# Mutating a minibinder against a helix-turn-helix protein

The target is a helix-turn-helix domain-containing protein from Bacillales.

Target sequence: MNRQTITVKEVATLIGVSKDLIYELVREKKIPHIKIGKRILFAHVNINNWLNEIQNDSYKKEKCNIGKDEYYG

Starting binder: QEEEEEEEEEEEEEEQQQGNINPEARMLLRMIRRLIRRRLKGRKARKDIRMARKLARQGNVRRLRIIRRIAQ

Computed backbone of the complex, before any changes:
Amino acid sequence: MNRQTITVKEVATLIGVSKDLIYELVREKKIPHIKIGKRILFAHVNINNWLNEIQNDSYKKEKCNIGKDEYYG
Amino acid sequence: QEEEEEEEEEEEEEEQQQGNINPEARMLLRMIRRLIRRRLKGRKARKDIRMARKLARQGNVRRLRIIRRIAQ
Repeated sequence: MNRQTITVKEVATLIGVSKDLIYELVREKKIPHIKIGKRILFAHVNINNWLNEIQNDSYKKEKCNIGKDEYYG
Repeated sequence: QEEEEEEEEEEEEEEQQQGNINPEARMLLRMIRRLIRRRLKGRKARKDIRMARKLARQGNVRRLRIIRRIAQ
């Protein structure tokens, strides 16, 4: 079943890294994941969005131009 | 530690001798090696570095950029 959730192995294959690196990212809370007991699963949509954000973040590089610091002070 | 640096130097020389790896891919591979070794040790790090080296030989710069950011 590959519609909704995918495994650590599947995420590792999708990105092109080892499962060990994916586990490290989960431990550091740097990748969106779902933890059910000992099992770690990933919502396919969230992984795609996360990868898009990584690519767009480098492209934008704070080109967001919120310019004013009034929102966060 | 010096011993790991010697292994890395041999691998880098081997890659350069193997020919026409895209220069950006070669630079990214070096960055990825350093970033991965900060998170993983020993054989685990070597596995990810080997996978990144395969991508560099394929010229897959887009994938290497993603991996660099993930590992940072």

Every structure and binding verdict here is a prediction from a modeled interface, not a measurement.

## Lys44Ser + Arg63Leu

Where does Lys44Ser + Arg63Leu stand in predicted binding against the reference, the best design so far (here, the starting binder)?

Result: Far behind, with no reliable bound arrangement. In the reference, Lys44 rests on target Asp20, and Arg63 hydrogen-bonds to the backbone of target Ile15. Serine's shorter reach and leucine's inability to make that bond may both matter.

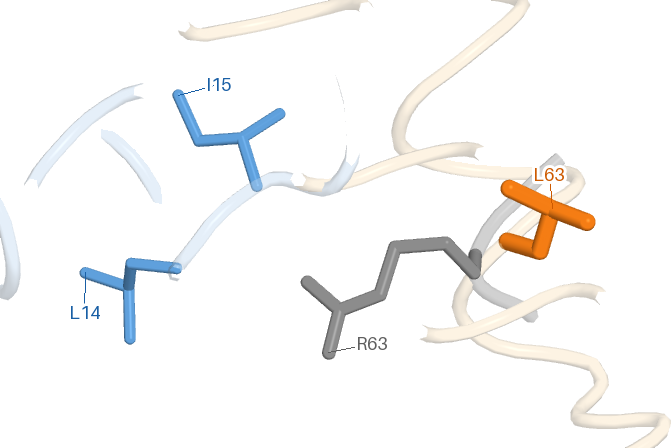
Arg63Leu overlaid on the reference pose, with the old side chain gray, the new one orange, and target Leu14 and Ile15 blue. Only one of the repeated predictions is pictured each time, with dashes for its possible hydrogen bonds; a bond that most other predictions lack is treated as absent in the text.

## Asp48Pro + Ile70Val

Is Asp48Pro + Ile70Val predicted to weaken binding?

Result: Yes, it is weaker. Pro48 still touches target Ser18 but loses aspartate's hydrogen bonds to its side chain and backbone, and may strain binder helix 3. Val70 keeps isoleucine's contacts with target Ile15, Leu25 and Trp50, making proline the likelier cause.

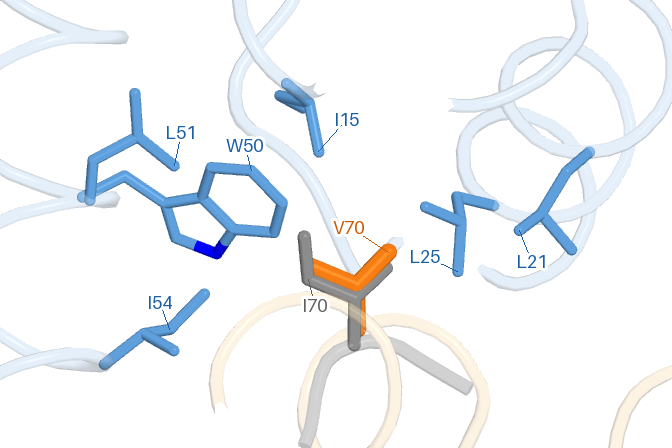
Ile70Val among target Ile15, Leu25 and Trp50.

## Leu40Val + Ile70Tyr

Is binding expected to improve with Leu40Val + Ile70Tyr?

Result: No, it is far worse, and no dependable pose emerges. Valine may fall short of target Asp20 and Leu21, which Leu40 reaches, while tyrosine may crowd Ile70's hydrophobic site.

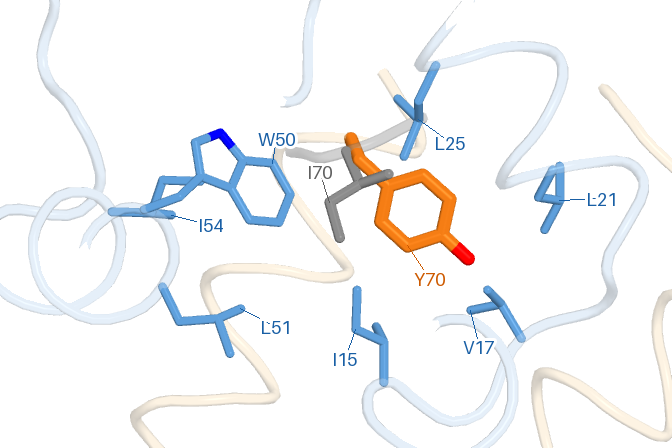
Ile70Tyr among target Ile15, Leu25, Trp50 and Ile54.

## Arg39Trp + Leu40Arg + Ile66Leu

Where does Arg39Trp + Leu40Arg + Ile66Leu rank in predicted binding?

Result: Far behind the reference, with its placement uncertain. Tryptophan cannot keep Arg39's salt bridge to target Glu28, Arg40 brings charge to a position beside target Leu21, and Leu66 reshapes the side chain facing target Gln55. Any could contribute.

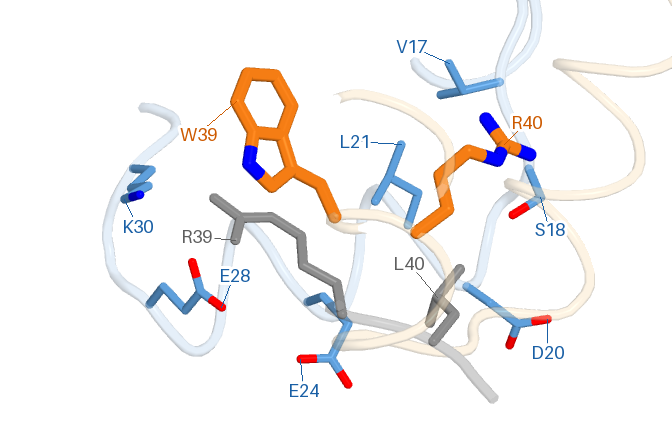
Arg39Trp + Leu40Arg overlaid on the reference pose near target Asp20, Leu21 and Glu28.

## Leu40Ile + Arg69Lys + Ile70Arg

Does Leu40Ile + Arg69Lys + Ile70Arg make a weaker predicted binder?

Result: Yes, much weaker, without a settled pose. The first two mutations are conservative, at positions touching target Leu21 and Ile54 respectively. The third asks a charged side chain to fill a nonpolar site, probably the greater cost.

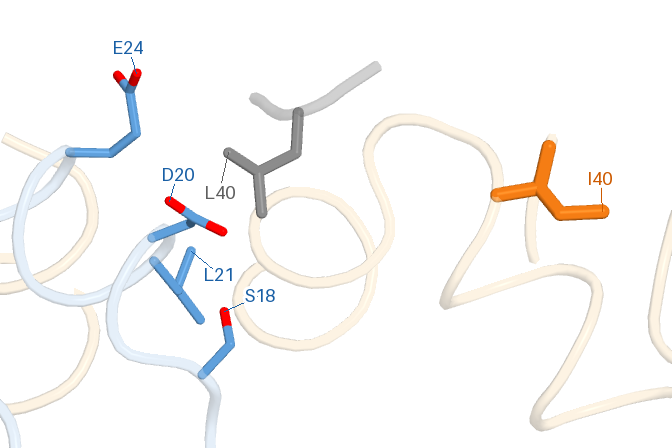
Leu40Ile overlaid on the reference pose near target Asp20 and Leu21.

## Leu40Tyr + Met51Asn + Gln72Glu

Is modeled binding better with Leu40Tyr + Met51Asn + Gln72Glu?

Result: No, worse. Tyr40 keeps target Leu21 but loses target Asp20, Asn51 only grazes target Val17 where methionine packs, and binder Lys47 leaves target Ser18. These losses seem to outweigh a new hydrogen bond from Glu72's backbone to target Lys30.

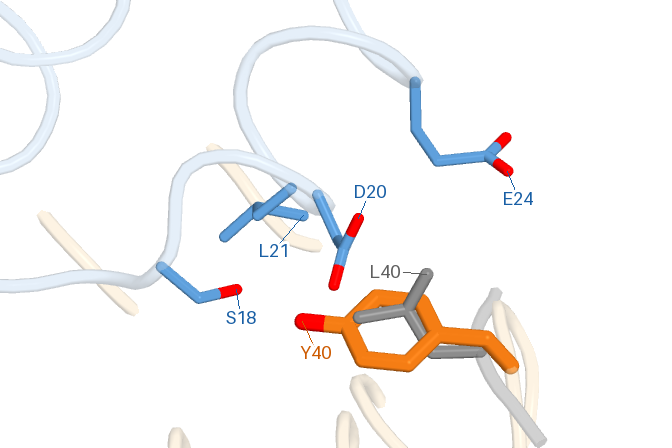
Leu40Tyr beside target Asp20, Leu21 and Glu24.

## Asp48Asn + Ile70Lys

How does Asp48Asn + Ile70Lys compare with the reference in predicted binding?

Result: Far behind, with no trustworthy pose. Asparagine could in principle still hydrogen-bond to target Ser18, so suspicion falls on lysine, whose charge is ill suited to target Ile15, Leu25 and Trp50.

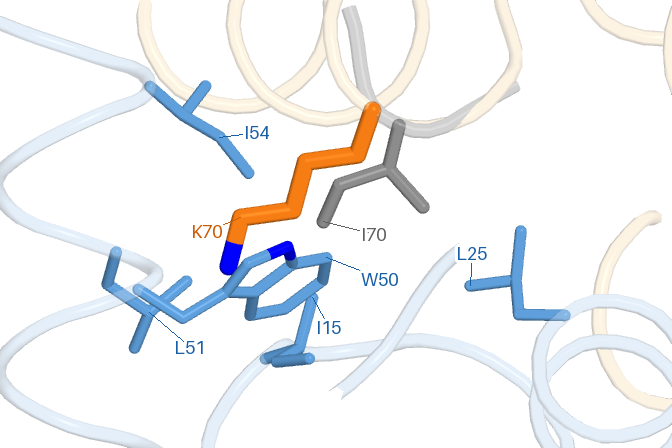
Ile70Lys overlaid on the reference pose among target Ile15, Leu25 and Trp50.

## Leu40Glu + Leu55Phe + Arg69Leu

Is Leu40Glu + Leu55Phe + Arg69Leu expected to bind more weakly?

Result: Yes, far more weakly. Glu40 gives up leucine's packing against target Asp20 and Leu21, perhaps repelled by the aspartate, and binder Lys47 loses target Ser18. Phe55 newly reaches target Gly16 and Leu69 keeps target Ile54, apparently without compensating.

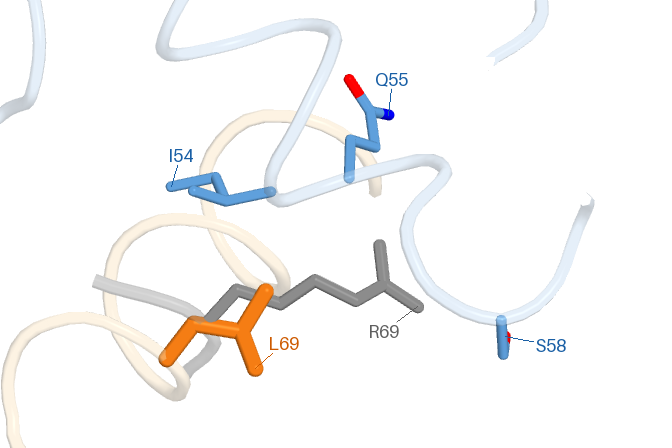
Arg69Leu beside target Ile54, Gln55 and Ser58.

## Lys44Arg + Leu55Tyr

Does predicted binding improve with Lys44Arg + Leu55Tyr?

Result: Yes, and this design becomes the reference. Arg44 adds a salt bridge to the existing contact with target Asp20. Where Leu55 has no steady partner, Tyr55 lies against target Gly16 and hydrogen-bonds to its backbone, which glycine leaves accessible. Binder Ile70 also gains target Val17. Either mutation, or both, may be responsible.

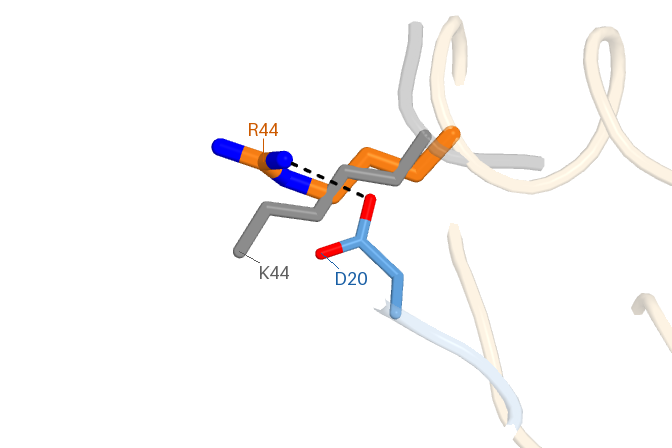
Lys44Arg beside target Asp20.

## Asp48Tyr + Met51Leu + Arg63Val

Where does Asp48Tyr + Met51Leu + Arg63Val stand in modeled binding?

Result: Far behind the reference, and in a different pose. Tyr48 hydrogen-bonds to target Glu24 instead of Ser18, Leu51 loses target Val17, and Val63 lacks arginine's bonds to the backbone of target Leu14 and Ile15. The lost hydrogen bonds plausibly help align the binder.

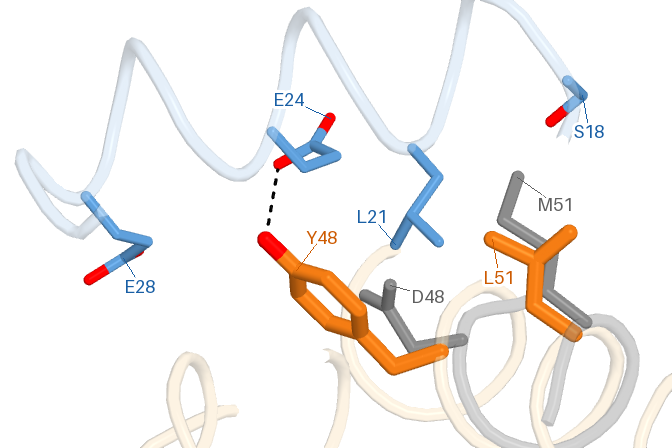
Asp48Tyr + Met51Leu near target Ser18, Leu21 and Glu24, with the old binder overlaid on the new pose.

## Glu9Ala + Ala52Ile + Asn60Asp

Does Glu9Ala + Ala52Ile + Asn60Asp weaken predicted binding?

Result: No, it is stronger, in fact, and all three mutations carry forward. None of these positions steadily touches the target, before or after. Binder Arg39 gains target Leu25, while binder Leu40, Arg63 and Ile70 lose packing against target Glu24, Ile15 and Val17 respectively. The contacts do not explain the improvement.

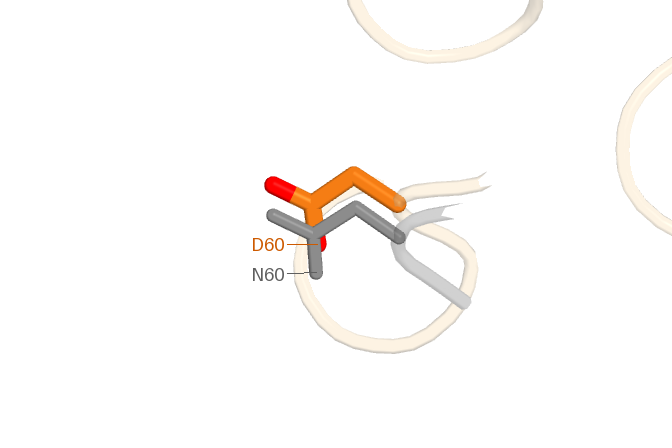
Asn60Asp, with no target residue near enough to draw.

## Arg39Ser + Ile70Val + Ala71Glu

Is the binder predicted to bind better with Arg39Ser + Ile70Val + Ala71Glu?

Result: No, far worse, and it cannot be placed reliably. Serine forfeits Arg39's salt bridge to target Glu28 and likely its packing along target Leu21, Glu24 and Leu25. Val70 offers less hydrophobic bulk, and Glu71 would put charge near target Leu25.

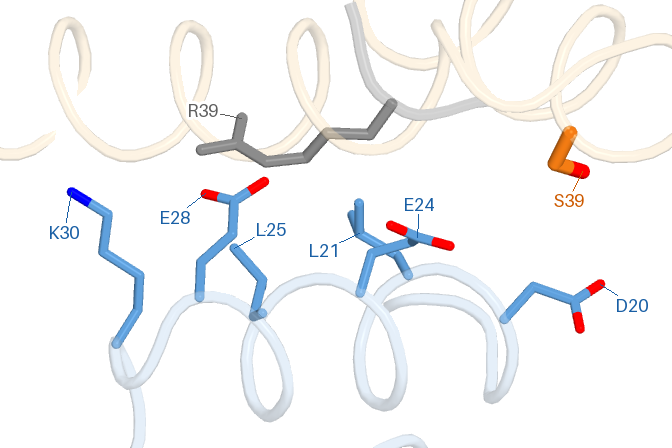
Arg39Ser overlaid on the reference pose near target Leu21, Glu24, Leu25 and Glu28.

## Arg63Met + Ile70Leu

Where does Arg63Met + Ile70Leu fall in predicted binding?

Result: Far behind the reference, with no clear binding mode. Methionine cannot replace Arg63's hydrogen bond to the backbone of target Ile15. Leucine matches Ile70 in size but branches differently, so shape may also count.

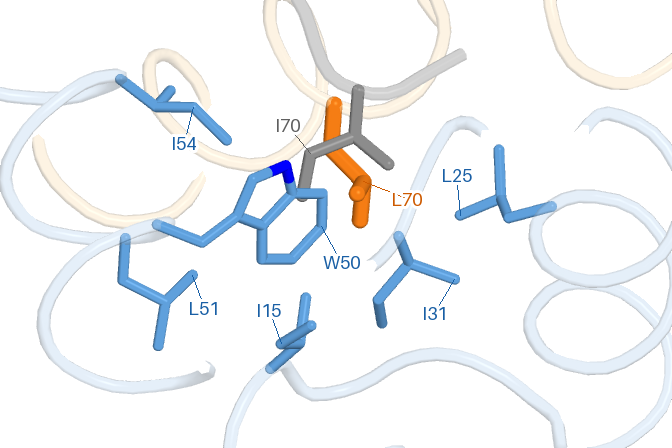
Ile70Leu among target Ile15, Leu25, Trp50 and Ile54.

## Ile66Thr + Ala71Leu

Is Ile66Thr + Ala71Leu modeled as a weaker binder?

Result: No, a stronger one, and it becomes the reference. Ala71 merely brushes target Leu25, whereas Leu71 settles against target Leu21 and Leu25, although binder Arg39 loses the latter. Thr66 retains isoleucine's contacts with target Ile54 and Gln55, so leucine's added hydrophobic coverage is the likelier source of the gain.

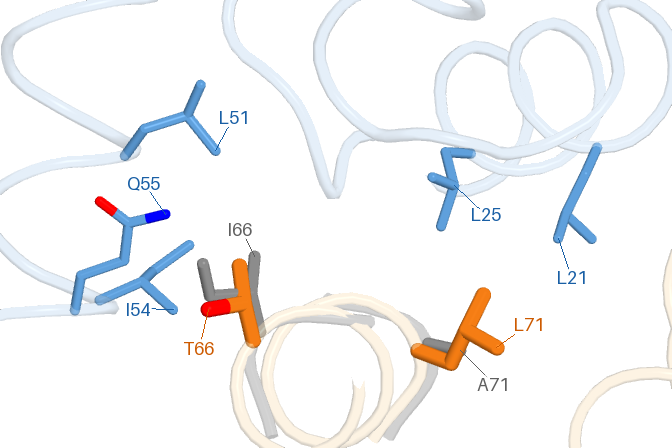
Ile66Thr + Ala71Leu beside target Leu21, Leu25, Ile54 and Gln55.

## Lys47Leu + Met51Thr + Ile70Tyr

Is better binding expected with Lys47Leu + Met51Thr + Ile70Tyr?

Result: No, much worse, with the pose unresolved. The design alters Lys47, which leans on target Ser18, and shortens Met51, which covers target Val17. Tyrosine may again be too bulky for Ile70's site.

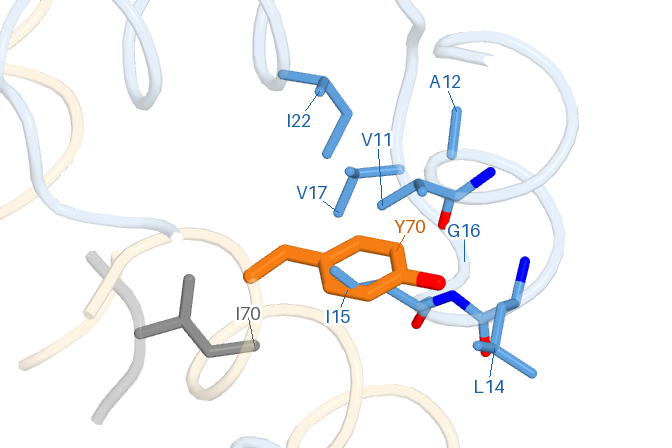
Ile70Tyr overlaid on the reference pose near target Ile15, Gly16 and Val17.

## Asp48Asn + Thr66Ile

Where does Asp48Asn + Thr66Ile stand in predicted binding?

Result: About level with the reference, which stays unchanged. Asn48 keeps aspartate's hydrogen bonds to target Ser18, suggesting the charge is dispensable. Ile66 touches target Gln55 but no longer target Ile54, and binder Arg69 gains target Ser58. The tie also points to lysine as the problem in Asp48Asn + Ile70Lys.

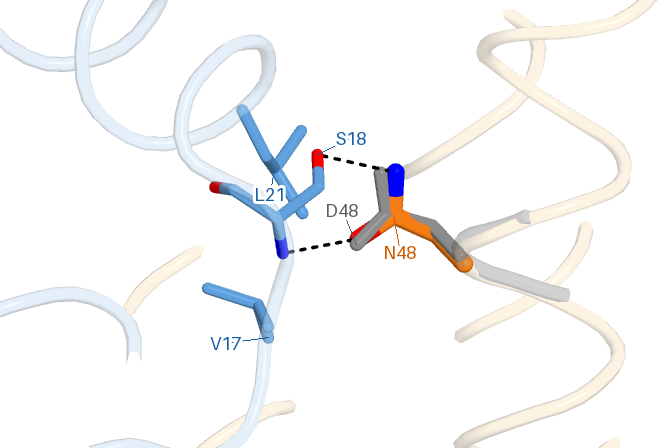
Asp48Asn beside target Val17, Ser18 and Leu21.

## What this target wants from a binder

The best design carries Glu9Ala + Lys44Arg + Ala52Ile + Leu55Tyr + Asn60Asp + Ile66Thr + Ala71Leu. It is predicted to bind far better than the start, with a confidently modeled interface.

Final binder: QEEEEEEEAEEEEEEQQQGNINPEARMLLRMIRRLIRRRLKGRRARKDIRMIRKYARQGDVRRLRTIRRILQ

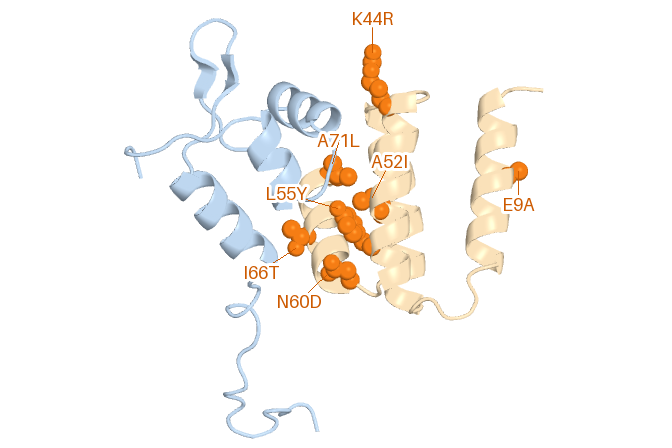
The final complex, with the target pale blue, the binder pale orange and the mutated side chains as orange spheres.

The predictions favor hydrophobic coverage: binder Ile70 against target Ile15, Leu25, Trp50 and Ile54; binder Leu71 against target Leu21 and Leu25; binder Leu40 against target Leu21; and binder Met51 and Ile67 over target Val17.

They also favor well-placed polar groups. Binder Asp48 or Asn48 hydrogen-bonds to target Ser18, while binder Tyr55 and Arg63 reach the backbone of target Gly16 and Ile15. Binder Arg39 pairs with target Glu28, and binder Arg44 rests on target Asp20, though its salt bridge is absent from the final model.

The predictions disfavor designs that replace binder Ile70 or Leu40, even conservatively, swap out Met51, remove Arg39 or Arg63, or put proline or tyrosine at position 48. Because every design combines mutations, these preferences for individual positions remain inferences.